# Redesigning a nanobody against a periplasmic heavy metal sensor

Target, a periplasmic heavy metal sensor from Sphingobacteriaceae: MKKLLFTLFIACFTVVFANAQDAPKKKTSFGWDKASLTEIGCDAETIKKIAAVKKEATAKRQKIDEDASLDEKAKKAAIKVVVKERNDAMMAFLNDEQKKKVEEINVKLKEEAKAGGN

Starting nanobody, numbered sequentially along the chain: QVQLVESGGGLVQAGGSLRLSCTASGRAFSGSVMAWFRQAPGKERDRVSAIHLSLGLTWYHDSVKGRFTISRDNAKNTVYLQMNSLKPEDTAVYYCAAIGPVSGDYFPLNYYWGQGTQVTVSS

Folding the sequences together gives this model.
């Protein structure tokens, strides 16, 4: 009796929390995930190339994090370089129309974040 | 801090070929993207092709697919643009560009440009 009641109660609240969990949170920039890339008109080949760039950057960041010869300041600086290289490379695989859509989405998300953050 | 030197431009008849070279000096070549742009008189500068230097992934503008090939020689810090089946419409100044980190500056995209090389395709 109590186990069944707790299970139904948890499942009910979990569904409500999942639905409400995203309501106040706003993205501030383009996500570079498969859904976002598809939305701006990227084909499967381009999405695959961007995924490969992201994978390379993740491996580089992991090596930096694991490098015991680097202090925290040096790790932070090296990670900033890897992130910038990743972002520049991902933009380089977009055509001009797709780049424009990314810029428009970024402007829209920043405006929505400002309006929500009053 | 990145210096880009282009070569290989010139005059060629339609149907002919040219090979452009761009050598980078200064900053490390790895992890960067290099690209070729072109600008015809009275037109905006358009990206022709790009290559990811560490992964070898390439991008081509639709107008040059199947005719142009971008490649790299990492030992020489050089990228090439092999241009085949040239058309009068390919006439432009061709610019090499490097995309990559020079400082800790935040996005947006920073390009480092060469001086350009003239390509003229006669009928």
């Amino acid at each position: 009796m109590k186990k069944l009641l707790f299970t139904l109660f948890i499942a009910c609240f979990t569904v409500v929390f999942a639905n409400a969990q995203d309501a106040p949170k706003k993205k501030t920039s383009f996500g570079w995930d498969k859904a976002s890339l598809t939305e701006i008109g990227c084909d499967a080949e381009t999405i695959k190339k961007i995924a490969a760039v992201k994978k390379e950057a993740t491996a580089k960041r992991q090596k930096i994090d694991e490098d015991a010869s680097l202090d925290e300041k040096a790790k932070k600086a090296a990670i900033k370089v890897v992130v910038k290289e990743r972002n520049d490379a991902m933009m380089a695989f977009l055509n001009d129309e797709q780049k424009k859509k990314v810029e428009e989405i970024n402007v829209k998300l920043k405006e929505e974040a400002k309006a929500g953050g009053n | 801090q990145v210096q880009l030197v282009e070569s290989g431009g010139g005059l060629v008849q339609a149907g002919g070929s040219l090979r452009l070279s761009c050598t980078a000096s200064g900053r490390a070549f790895s992890g960067s993207v290099m690209a070729w742009f072109r600008q015809a008189p009275g037109k905006e500068r358009d990206r022709v092709s790009a290559i990811h230097l560490s992964l070898g992934l390439t991008w081509y503008h639709d107008s040059v697919k199947g005719r142009f090939t971008i490649s790299r020689d990492n030992a020489k810090n050089t990228v090439y643009l092999q241009m085949n089946s040239l058309k009068p419409e390919d006439t432009a100044v061709y610019y090499c560009a490097a995309i990559g980190p020079v400082s800790g500056d935040y996005f947006p995209l920073n390009y480092y440009w060469g001086q350009g090389t003239q390509v003229t395709v006669s009928s």

All structures and binding outcomes here are computed predictions, not measurements.

## Serine 30 to glycine

Q: Does changing the binder's serine 30 to glycine weaken or strengthen binding?

A: It weakens predicted binding. Serine and glycine both only graze the target's Glu85, so the contacts offer no explanation. The starting design remains the best so far.

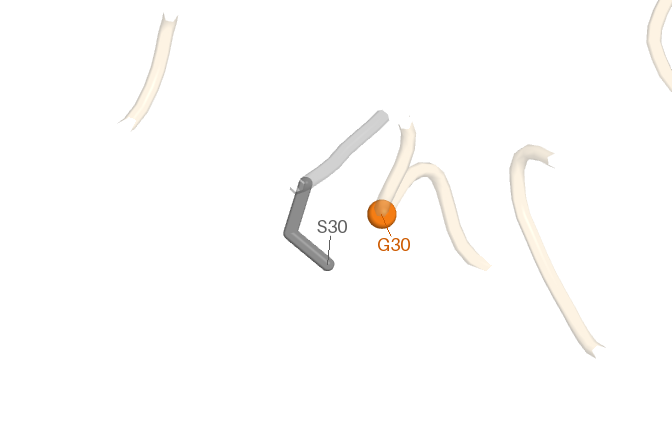
Serine 30 to glycine, with the old side chain gray, the new one orange and target residues blue in close-ups, though none is near enough to appear here. Only one of the repeated predictions is pictured each time, with dashes for its possible hydrogen bonds; the discussion ignores those that don't recur across predictions.

## Phenylalanine 29 to serine

Q: Does the phenylalanine 29 to serine variant bind less well than the best design so far?

A: Yes, it is predicted to bind less well. Neither residue makes lasting contact with the target, but the ring may support the binder's CDR1 loop from within.

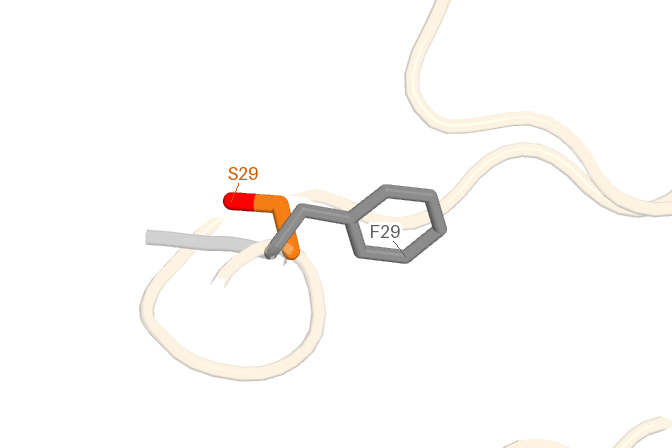
Phenylalanine 29 to serine, with no target residue nearby.

## Glycine 31 to phenylalanine

Q: Glycine 31 to phenylalanine: keep or toss?

A: Toss; predicted binding worsens sharply. This CDR1 position has no stable target contact before or after, leaving the loss unexplained.

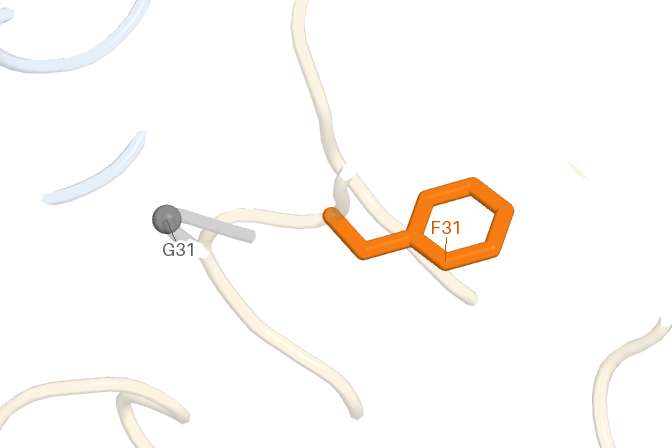
Glycine 31 to phenylalanine, with no target residue in range.

## Phenylalanine 107 to serine

Q: Does changing phenylalanine 107 to serine make the binder stick better?

A: No, it makes modelled binding worse. In CDR3, the ring brushes the target's Asp88, and serine loses even that touch.

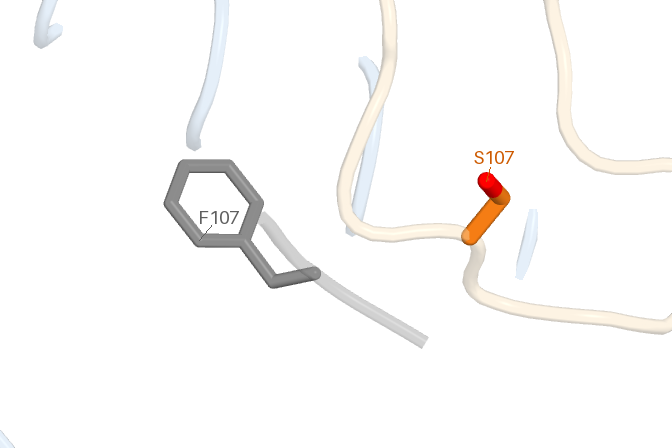
Phenylalanine 107 to serine, with no target residue close enough to draw.

## Leucine 57 to arginine

Q: Does leucine 57 to arginine favour binding or disfavour it?

A: It strongly disfavours predicted binding. Leu57, in CDR2, rests against the target's Lys49 and Phe93, whereas the variant cannot be placed reliably on the target. Arginine probably spoils a greasy contact while bringing positive charge up to a lysine.

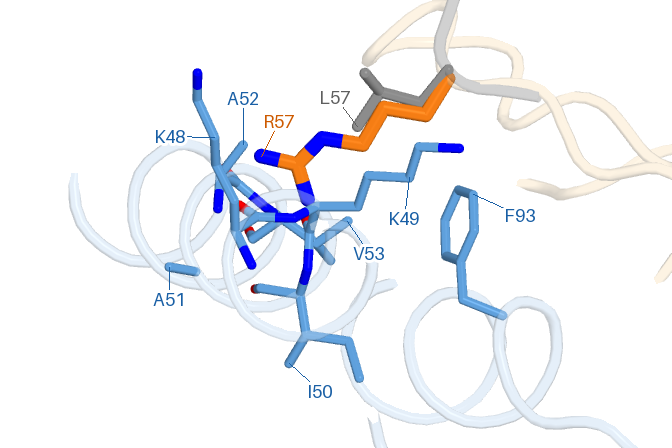
Leucine 57 to arginine, overlaid beside target residues including Lys49, Val53 and Phe93.

## Glycine 100 to aspartate

Q: Does glycine 100 to aspartate weaken or strengthen binding?

A: It strengthens predicted binding. Gly100, in CDR3, only skims the target's Lys84 and Asp88, while Asp100 makes a backbone hydrogen bond to Lys84. The binder's Tyr106, Phe107 and Leu109 also gain packing against the target's Asn87, Glu103 and Ala92, respectively. Replacing a flexible glycine may settle the whole loop. This becomes the best design so far.

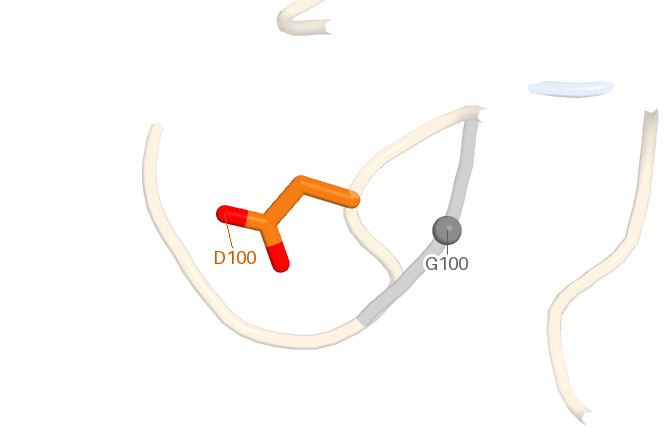
Glycine 100 to aspartate, with no target residue drawn.

## Aspartate 105 to leucine

Q: Does the aspartate 105 to leucine variant bind less well than the best design so far?

A: Yes, less well in the prediction. Asp105, in CDR3, has no lasting target contact, and leucine merely grazes the target's Asp88. It may leave a greasy group exposed with little to gain.

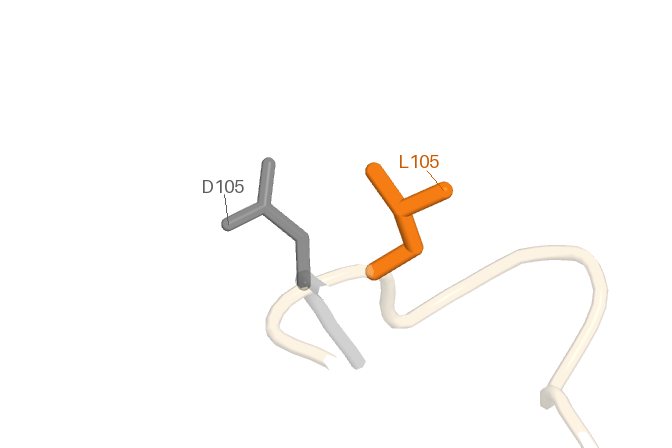
Aspartate 105 to leucine, with no target residue nearby.

## Serine 54 to histidine, leucine 55 to phenylalanine, tyrosine 106 to arginine

Q: Serine 54 to histidine, leucine 55 to phenylalanine and tyrosine 106 to arginine: keep or toss?

A: Toss; computed binding is far worse. In CDR2, Ser54 hydrogen-bonds to the target's Glu56, and Leu55 nestles against Ala52, Val53 and Glu56. In CDR3, Tyr106 lies against the target's Asn87 and Asp88. The variant has no dependable bound structure. Larger CDR2 side chains may crowd the helix, but this variant cannot single out a cause.

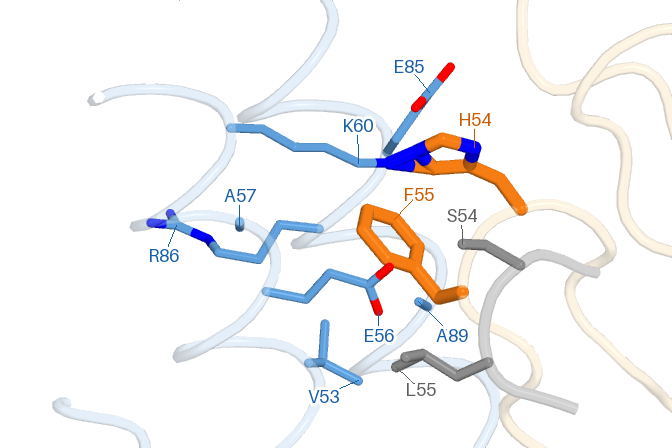
Serine 54 to histidine and leucine 55 to phenylalanine, near target residues including Val53, Glu56 and Ala89.

## Phenylalanine 107 to proline

Q: Does phenylalanine 107 to proline make the binder stick better?

A: No, predicted binding stays roughly where it was. Phe107 now packs against the target's Met91, Val102 and Glu103, while proline only brushes Met91. The binder's Ser103 gains a backbone hydrogen bond to the target's Lys84, which may compensate. The replacement is not carried forward.

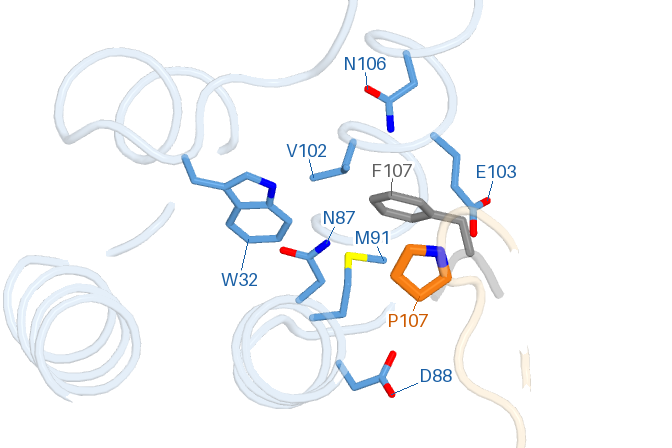
Phenylalanine 107 to proline, with target residues including Met91, Val102 and Glu103.

## Leucine 55 to phenylalanine, tryptophan 59 to arginine, phenylalanine 107 to isoleucine

Q: Together, do leucine 55 to phenylalanine, tryptophan 59 to arginine and phenylalanine 107 to isoleucine favour binding or disfavour it?

A: They heavily disfavour modelled binding. The variant finds no convincing placement. All the replaced residues pack against the target: Leu55 around Val53, Phe107 around Met91, and CDR2's Trp59 against Phe93 and Asn95. Losing tryptophan's broad face could be costly, though the effects cannot be separated.

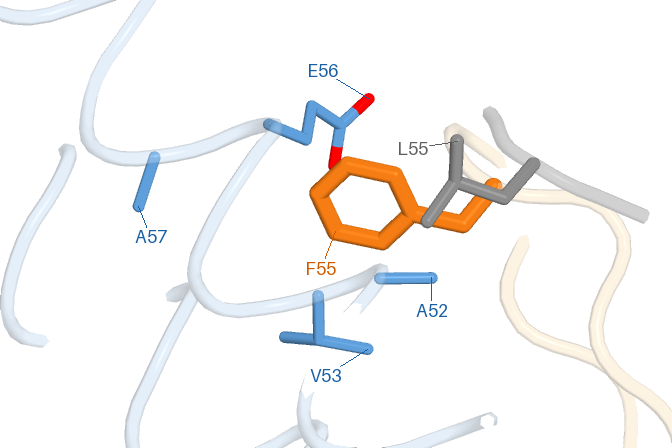
Leucine 55 to phenylalanine, overlaid beside the target's Ala52, Val53, Glu56 and Ala57.

## Tyrosine 106 to proline, phenylalanine 107 to proline, proline 108 to glycine

Q: Do tyrosine 106 to proline, phenylalanine 107 to proline and proline 108 to glycine weaken or strengthen binding?

A: Together they strengthen predicted binding. Position 106 gives up the target's Asn87 and Asp88, and Pro107 takes them over, leaving the Met91 patch. Where Pro108 only grazed the target's Glu103, Gly108 makes a backbone hydrogen bond to Asp88. The binder's His52 loses its packing on Phe93, and Leu109 loses Asp88 and Met91.

Stiff prolines beside a flexible glycine may reshape CDR3 to suit this helix. Pro107 alone made little difference, so the gain appears to need at least one of its partners. All three replacements enter the best design so far.

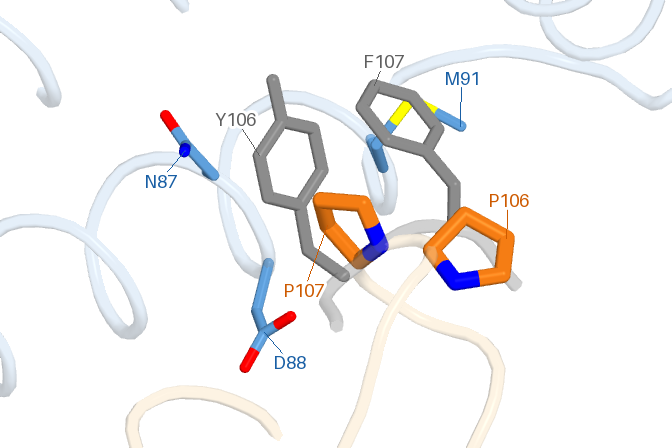
Tyrosine 106 to proline and phenylalanine 107 to proline, with the target's Asn87, Asp88 and Met91.

## Valine 102 to leucine

Q: Does the valine 102 to leucine variant bind less well than the best design so far?

A: No, it is predicted to bind about as well. Either CDR3 side chain only skims the target's Lys84, so the extra length seems to add nothing. Valine stays.

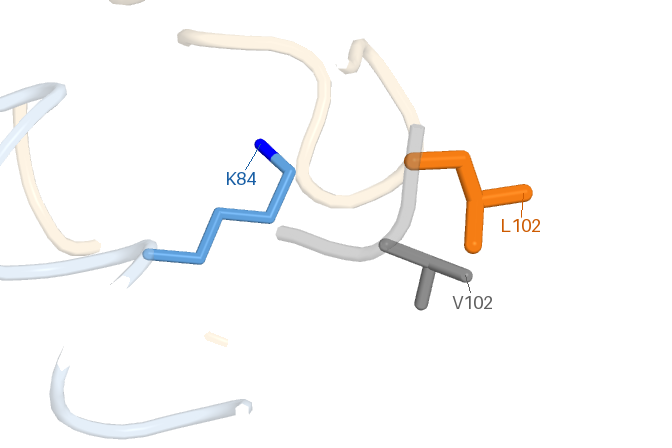
Valine 102 to leucine, beside the target's Lys84.

## Leucine 109 to glutamate

Q: Leucine 109 to glutamate: keep or toss?

A: Keep; predicted binding improves. In the altered CDR3, Leu109 no longer holds any target contact, while glutamate lightly touches the target's Lys99. Trading an idle greasy group for a negative charge near a lysine may help, although no firm salt bridge appears. This is now the best design so far.

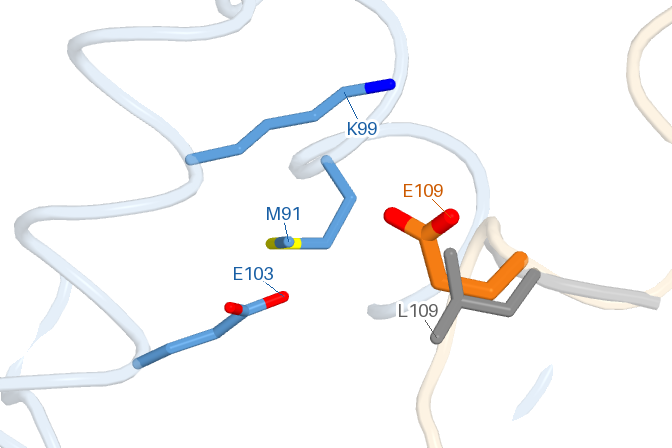
Leucine 109 to glutamate, with the target's Met91, Lys99 and Glu103.

## Valine 33 to leucine

Q: Does valine 33 to leucine make the binder stick better?

A: No, computed binding hardly moves. Val33, in CDR1, covers the target's Ala89 and Ala92, and leucine retains only Ala92. Either aliphatic side chain seems adequate for this flat, nonpolar spot, and valine stays.

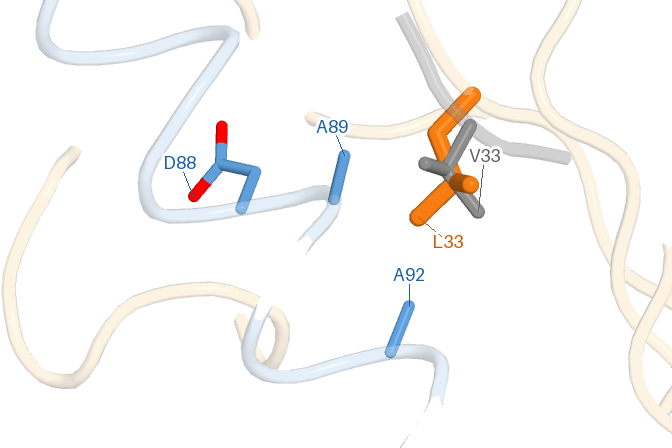
Valine 33 to leucine, facing the target's Asp88, Ala89 and Ala92.

## Alanine 50 to proline

Q: Does alanine 50 to proline favour binding or disfavour it?

A: It disfavours predicted binding. Ala50, in CDR2, has no stable target contact, while proline presses against the target's Ala92 and Phe93. Proline lacks a backbone NH and may distort the binder's strand, outweighing the added packing.

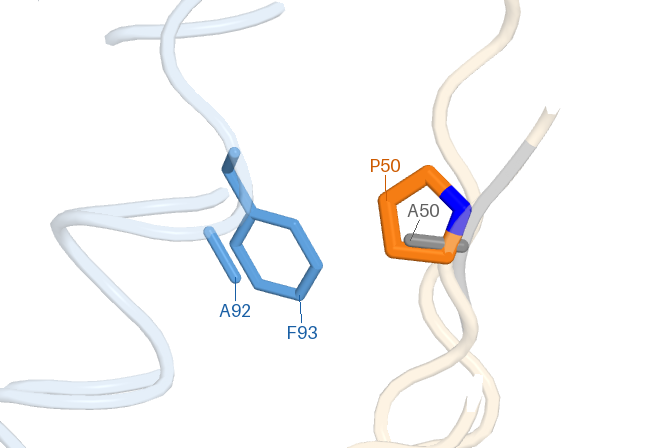
Alanine 50 to proline, beside the target's Ala92 and Phe93.

## Glycine 31 to leucine

Q: Does glycine 31 to leucine weaken or strengthen binding?

A: Neither; predicted binding is steady, and glycine stays. Neither residue engages the target. The earlier loss with phenylalanine may reflect that ring in particular, or the different CDR3 it accompanied.

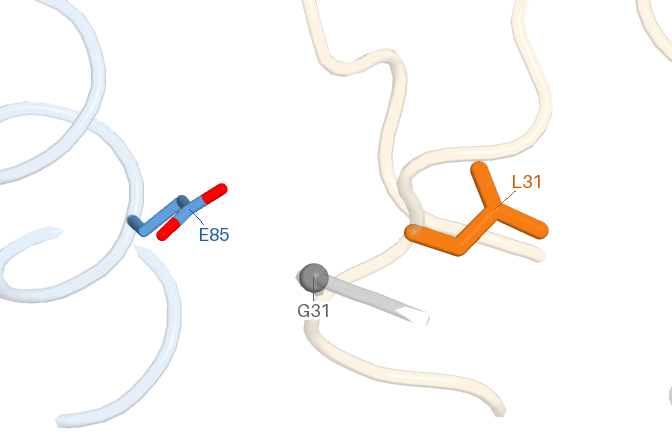
Glycine 31 to leucine, near the target's Glu85.

## Leucine 55 to phenylalanine

Q: Does the leucine 55 to phenylalanine variant bind less well than the best design so far?

A: Yes, it is predicted to bind far less well. Leucine's fit against the target's Ala52, Val53 and Glu56 gives way to a complex that cannot be modelled with confidence. The rigid ring is probably too bulky here. Since it does this alone, it may also account for the losses in both earlier variants containing it.

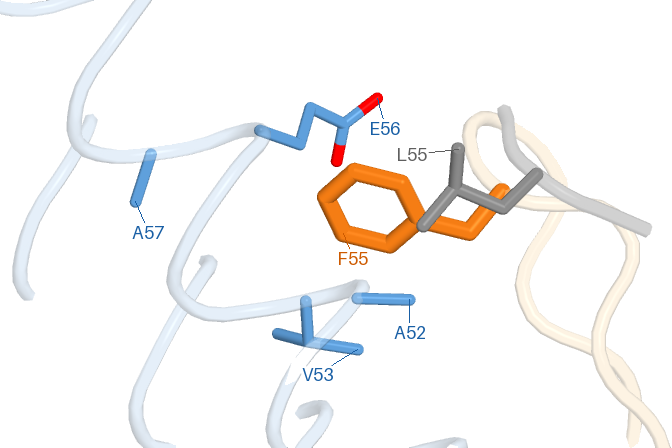
Leucine 55 to phenylalanine, overlaid against the target's Ala52, Val53, Glu56 and Ala57.

## Glycine 31 to alanine

Q: Glycine 31 to alanine: keep or toss?

A: Either; expected binding is about the same. Like leucine, alanine forms no lasting target contact here. Glycine is retained.

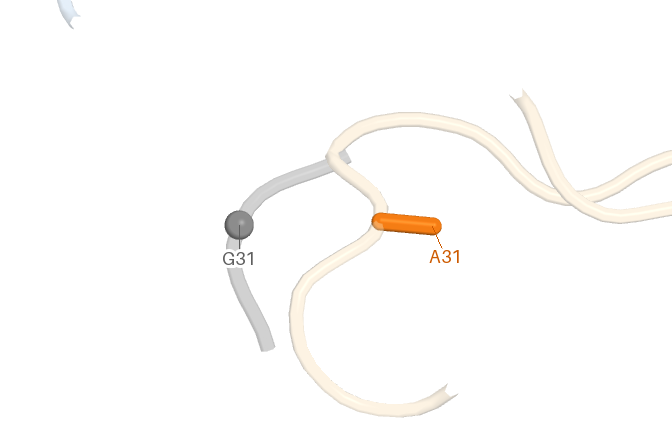
Glycine 31 to alanine, with no target residue in range.

## The final design and what the target wants

The best design overall: QVQLVESGGGLVQAGGSLRLSCTASGRAFSGSVMAWFRQAPGKERDRVSAIHLSLGLTWYHDSVKGRFTISRDNAKNTVYLQMNSLKPEDTAVYYCAAIDPVSGDPPGENYYWGQGTQVTVSS

It carries glycine 100 to aspartate, tyrosine 106 to proline, phenylalanine 107 to proline, proline 108 to glycine and leucine 109 to glutamate, all in CDR3. Its interface is modelled with confidence, and it is predicted to bind far better than the starting design.

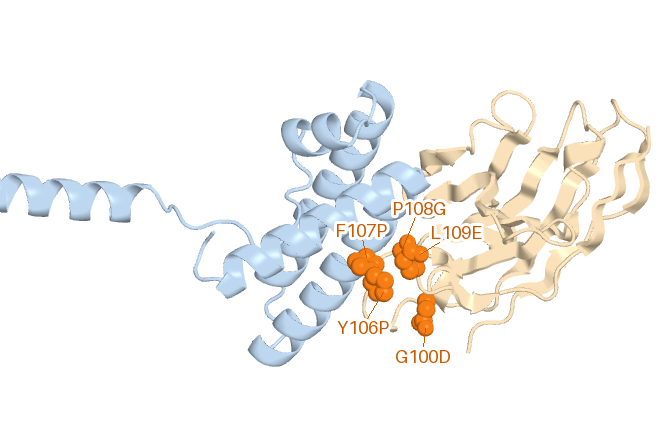
The final complex, with the target pale blue, the binder pale orange and the changed side chains as orange spheres.

The predictions favour a binder that covers the target's helices with close-fitting nonpolar side chains: Leu55 on Ala52 and Val53, Leu57 and Trp59 on Phe93, and valine or leucine at 33 on Ala92. Hydrogen bonds run from the binder's Ser54 to Glu56, from its Thr58 backbone to Lys49, and from its framework Arg47 to the backbone of Ala92 and Leu94, though none is tested alone.

In CDR3, they favour a loop that lays Ile99 on the target's Asp88 and Pro107 on Asn87, with backbone hydrogen bonds from Asp100 to Lys84 and from Gly108 to Asp88. With that loop, glutamate suits position 109 better than leucine.

Above all, they disfavour phenylalanine at binder position 55, arginine at 57 and, in the starting design, phenylalanine at 31. They also argue against proline at 50, leucine at 105, serine at 29 or 107, and glycine at 30.